Replacements in a minibinder against a glyoxalase-like domain-containing protein

The target is a glyoxalase-like domain-containing protein: MSIGKFLAAVMDCRDPLALSTFWQQILGGDVDSQTATAEWVALSGVPGLGYLGFQKVPEKKVVKNRVHFDVDVESIDDAVVLAVAIGAKRVAGVVEEQTNYFQVMLDPEDNEFCFILRKKK

The starting binder: MKVELLEQEEITLKSGRIFWIFKYRLISKEERIIRLFFNKAKAGGKTASEVNKETVESLKKLD

All structures and outcomes here are computed, and none has been confirmed by experiment.

Is the effect of the binder replacement Arg35Lys on predicted affinity positive, negative, or null?

Prediction: Null. In the binder's third strand, lysine keeps arginine's positive charge and its contact with target Ile86. It adds a hydrogen bond to the backbone of target Ala85, and binder Leu62 meets target Leu17, but binder Lys14 loses its backbone hydrogen bond to target Asp78. These changes may offset one another. The starting design remains the running best.

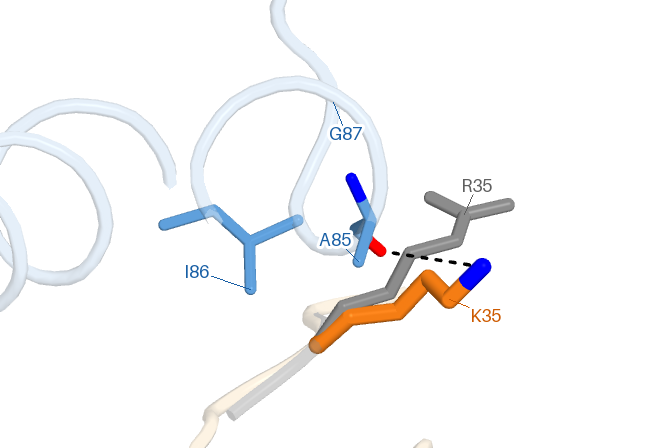
Arg35Lys, with the old side chain gray, the new one orange, and target Ala85, Ile86 and Gly87 blue. Dashes in these pictures mark polar contacts in a single prediction; the text follows the consensus of the predictions, so the two can differ.

What does Leu36Ile do to the modelled strength of the complex?

Prediction: Nothing notable. Both side chains lie against target Thr21 and Gln25 from the third strand, consistent with their similar size and hydrophobicity. Binder Arg35 gains a backbone hydrogen bond to target Gln25, and binder Leu62 reaches target Leu17, without evident benefit. Leu36 stays.

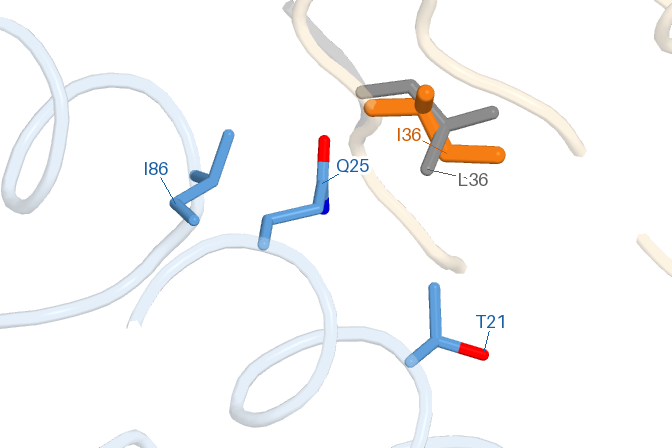
Leu36Ile beside target Thr21, Gln25 and Ile86.

Categorise the expected effect of Arg35Pro: affinity-enhancing, affinity-reducing, or affinity-neutral?

Prediction: Affinity-enhancing. Proline preserves the contact with target Ile86. Binder Leu62 gains a contact with target Leu17, but it does so in both neutral candidates too, so that hardly explains the gain. Proline's ring may steady the backbone in a way that flexible arginine and lysine cannot. This candidate becomes the running best.

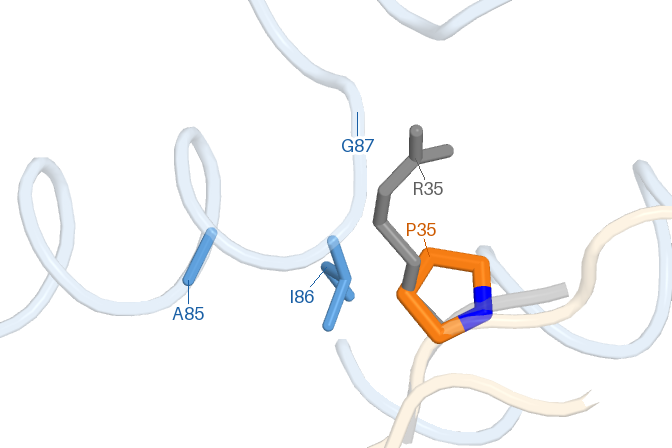
Arg35Pro beside target Ala85, Ile86 and Gly87.

Does Leu36Lys bring about stronger predicted binding than that of the running best?

Prediction: No, binding weakens. In the running best, binder Leu36 rests against target Gln25, while lysine reaches both Gln25 and Thr21. The wider contact brings no advantage, perhaps because these neutral target residues offer the charge no salt bridge. The replacement is dropped.

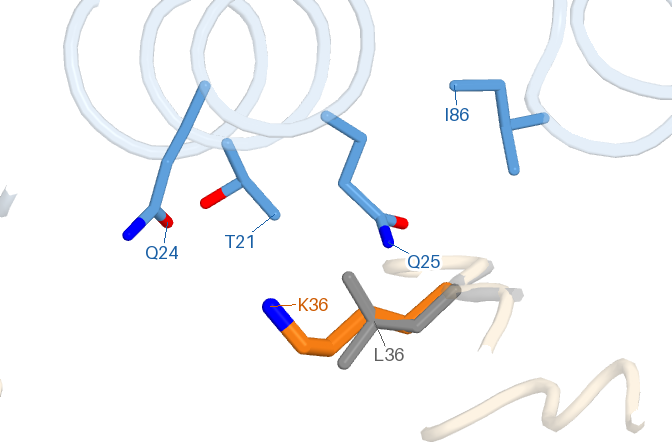
Leu36Lys with target Thr21, Gln24, Gln25 and Ile86.

Could you check whether Leu26Gln is expected to give the target a stronger partner than the running best?

Prediction: No, a far weaker one. Binder Leu26, in the second strand, only grazes target Leu17, and glutamine makes no lasting target contact. However, binder Ile34 loses its hold on target Ala18 and Thr21. This suggests that hydrophobic Leu26 supports the neighbouring strand in a way a polar amide cannot. Leu26 is retained.

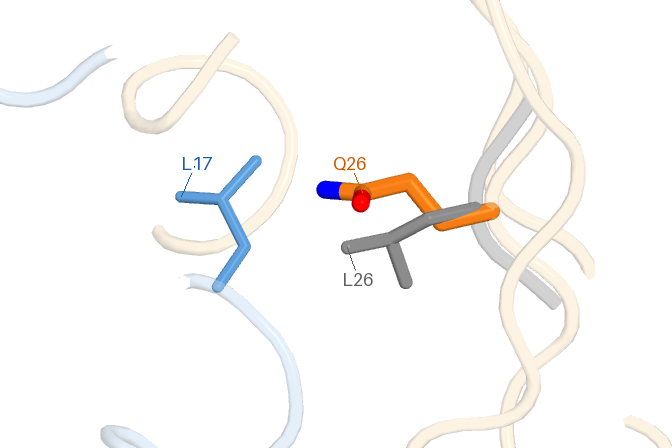
Leu26Gln with target Leu17.

Is the effect of Glu9Arg on computed affinity positive, negative, or null?

Prediction: Null. Glutamate at this first-strand position has no persistent contact with the target, and arginine merely brushes target Ala85. The site seems too peripheral for a charge reversal to matter, and the running best is unchanged.

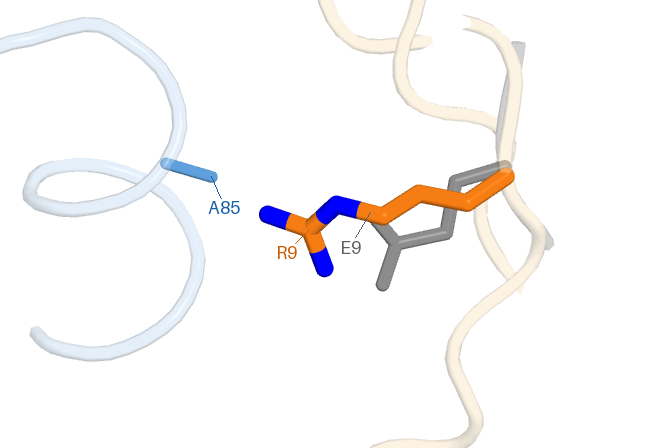
Glu9Arg with target Ala85.

What does Leu13Gln/Leu36Ile do to the predicted strength of the complex?

Prediction: Weakens it greatly. Binder Leu13, in the first strand, nestles against target Asp78, Val81 and Leu82, whereas glutamine keeps only Asp78. Binder Ser15 loses its hydrogen bond to target Asp78, and binder Phe37 parts from target Leu82.

New contacts do not compensate: binder Ile36 adds target Thr21, binder Ile34 meets target Leu17, and binder Arg17 forms a salt bridge with target Glu74. Since Leu36Ile alone is neutral in the starting design, the likelier cause is a polar residue at position 13 facing a hydrophobic patch. Neither replacement is kept.

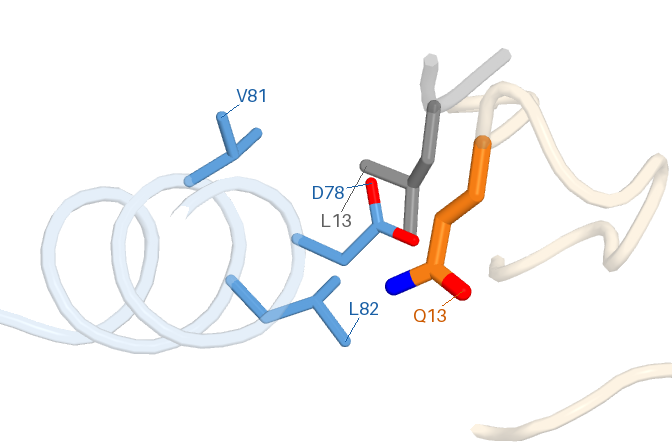
Leu13Gln with target Asp78, Val81 and Leu82.

Categorise the modelled effect of Leu13Asn/Phe37Tyr: affinity-enhancing, affinity-reducing, or affinity-neutral?

Prediction: Strongly affinity-reducing. The binder cannot be placed reliably on the target, so its new contacts are unknown. In the running best, Leu13 and third-strand Phe37 both touch target Leu82, and Phe37 also meets target Gln25 and Ile86. Added polarity may suit this largely hydrophobic surface poorly, but the two effects cannot be separated. The pair is set aside.

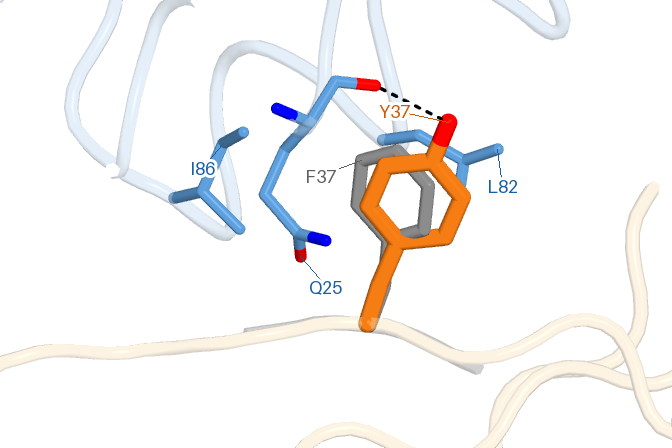
Phe37Tyr with target Gln25, Leu82 and Ile86.

Does Leu13Lys/Leu36Thr bring about stronger computed binding than that of the running best?

Prediction: No, binding weakens sharply. Again no dependable arrangement of the complex emerges. Lysine puts a charge where binder Leu13 covers target Val81 and Leu82, which could be costly, while threonine shortens the side chain beside target Gln25. This candidate alone cannot show which matters, and it is not carried forward.

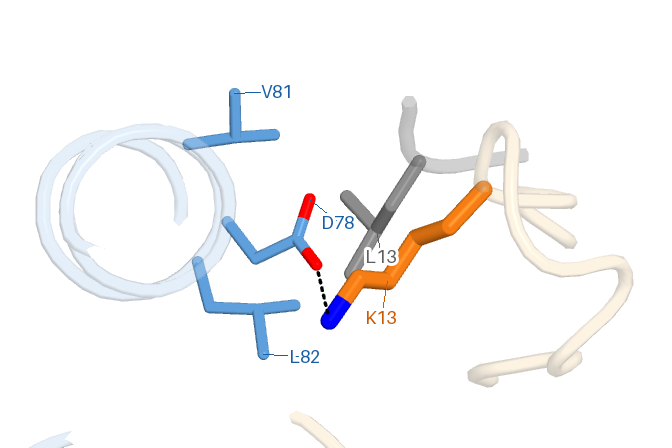
Leu13Lys with target Asp78, Val81 and Leu82.

Could you check whether Leu36Thr alone is predicted to give the target a stronger partner than the running best?

Prediction: No, an equivalent one. Threonine maintains leucine's contact with target Gln25, and binder Pro35 gains a backbone hydrogen bond to the same residue. This tolerance points to Leu13Lys as the damaging member of the preceding pair. The running best keeps Leu36.

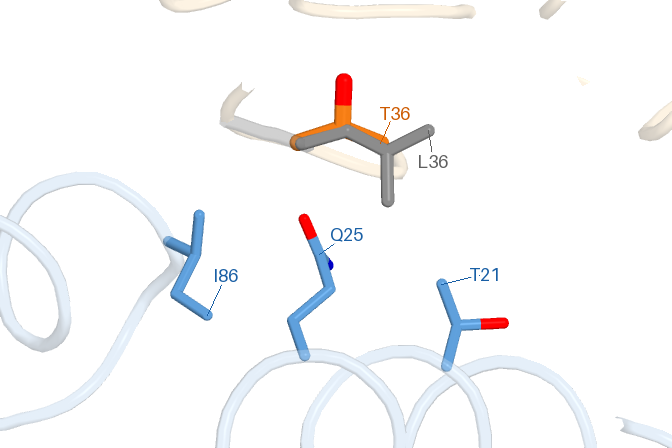
Leu36Thr with target Thr21, Gln25 and Ile86.

Is the effect of Phe37Met on expected affinity positive, negative, or null?

Prediction: Positive. Methionine retains phenylalanine's backbone hydrogen bond to target Gln25 and its contacts with target Gln25, Leu82 and Ile86. Binder Ile11 now meets target Val81, and binder Pro35 gains a backbone hydrogen bond to Gln25, while binder Leu36 eases away from that residue. A slimmer, flexible hydrophobic side chain may let the sheet settle better against the target's helices. Met37 joins Pro35 in the running best.

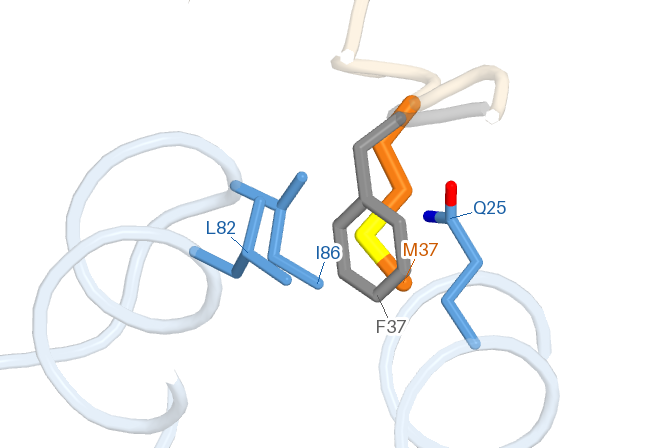
Phe37Met with target Gln25, Leu82 and Ile86.

What does Leu36Lys/Lys60Arg do to the computed strength of the complex?

Prediction: Weakens it. Binder Leu36 now only skims target Thr21 and Gln25, and lysine does likewise while also brushing target Ile86. Position 60, in the binder's helix, makes no sustained target contact with either side chain. The contacts do not explain the loss, although it echoes the earlier Leu36Lys result. Both replacements are dropped.

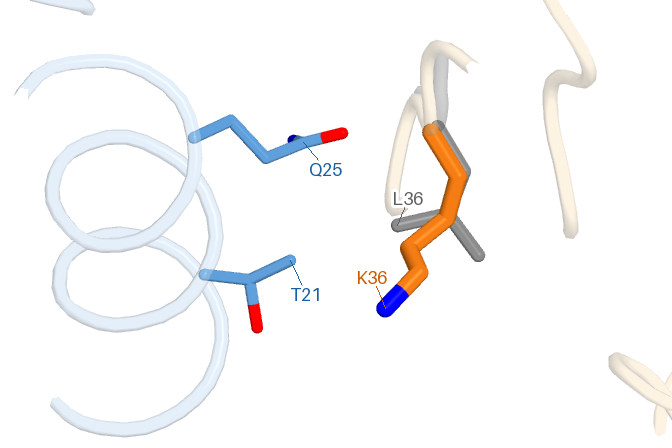
Leu36Lys with target Thr21 and Gln25.

Categorise the predicted effect of Glu9Arg now that Met37 is present: affinity-enhancing, affinity-reducing, or affinity-neutral?

Prediction: Affinity-neutral. As before, arginine makes glancing contact with target Ala85, where glutamate has no stable partner. Alanine's methyl group offers neither charge anything to pair with, and Glu9 stays.

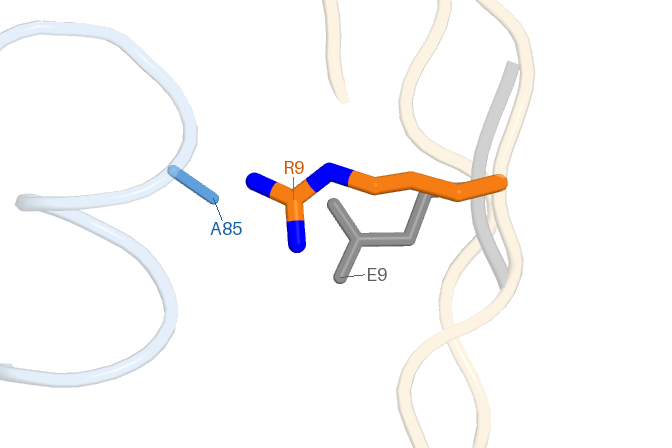
Glu9Arg beside target Ala85.

Does Leu36Lys alone bring about stronger modelled binding than that of the running best, which now carries Met37?

Prediction: No, binding weakens greatly. Leucine and lysine both make only marginal contact with target Thr21 and Gln25, so the interface offers no clear explanation. Lysine may instead disturb the packing of this version of the binder. The running best stands.

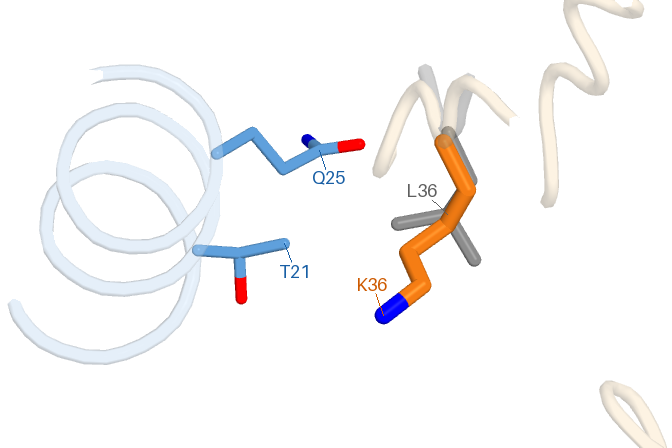
Leu36Lys beside target Thr21 and Gln25.

Could you check whether Ser15Thr/Phe19Met is expected to give the target a stronger partner than the running best?

Prediction: No, a much weaker one. Ser15, in a binder loop, hydrogen-bonds to target Asp78, which threonine scarcely reaches. Binder Arg17 also loses its salt bridge to that aspartate. In the second strand, methionine preserves Phe19's contact with target Leu82. Disruption of the polar network around Asp78 is a plausible cause, but neither replacement is tested alone. Neither is kept.

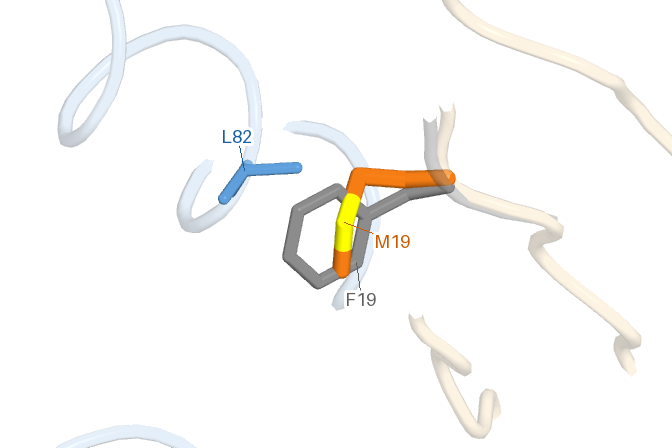
Phe19Met with target Leu82.

Is the effect of Ser28Gly/Leu36Lys on predicted affinity positive, negative, or null?

Prediction: Positive. Neither serine nor glycine at binder loop position 28 makes lasting target contact, and position 36 still only grazes target Thr21 and Gln25, so the contacts do not account for the gain. Because Leu36Lys alone does much harm in the same background, Ser28Gly makes the difference. Glycine may allow a loop shape that accommodates Lys36, though its effect without the lysine is unknown. Both replacements enter the running best.

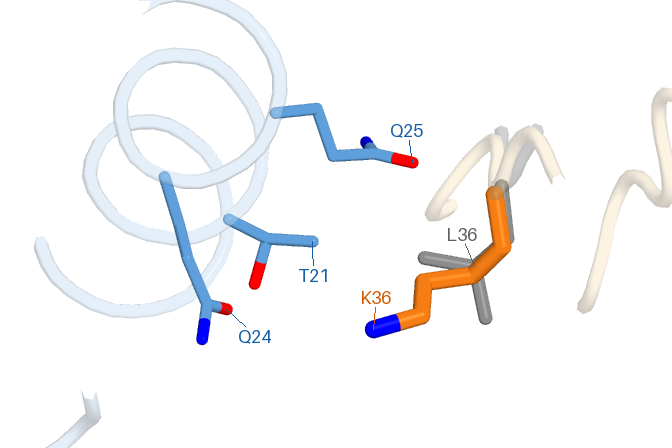
Leu36Lys with target Thr21, Gln24 and Gln25.

The best design overall carries Ser28Gly/Arg35Pro/Leu36Lys/Phe37Met, has a confidently modelled interface, and is predicted to bind far better than the starting design: MKVELLEQEEITLKSGRIFWIFKYRLIGKEERIIPKMFNKAKAGGKTASEVNKETVESLKKLD

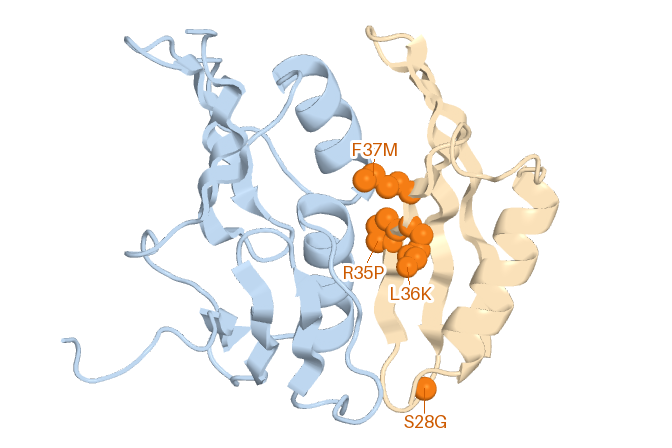
The whole final complex, with the target pale blue, the binder pale orange, and side chains that differ from the start as orange spheres.

The predictions favor a binder that covers the target's helical patch of Val81, Leu82, Ala85 and Ile86 with hydrophobic side chains, here Ile11, Leu13, Phe19, Ile21, Pro35 and Met37. Proline is preferred to arginine at binder position 35, and methionine to phenylalanine at 37, and both form backbone hydrogen bonds to target Gln25. Binder Ile34 extends the nonpolar contact to target Ala18 and Thr21, and binder Leu62 to target Leu17.

Around this core, the favored design supplies complementary polar groups. Binder Lys14 forms a salt bridge with target Asp77, while its backbone joins binder Ser15 and Arg17 in engaging target Asp78. Binder Arg32 pairs with target Asp15, and binder Glu30 with target Lys56.

In the binder, the predictions tolerate arginine at position 9 and isoleucine or threonine at 36, but favor Lys36 only alongside Gly28. They argue against polar or charged side chains at 13, against the Ser15Thr/Phe19Met pair, and against glutamine at 26, where leucine appears to support the interface from behind.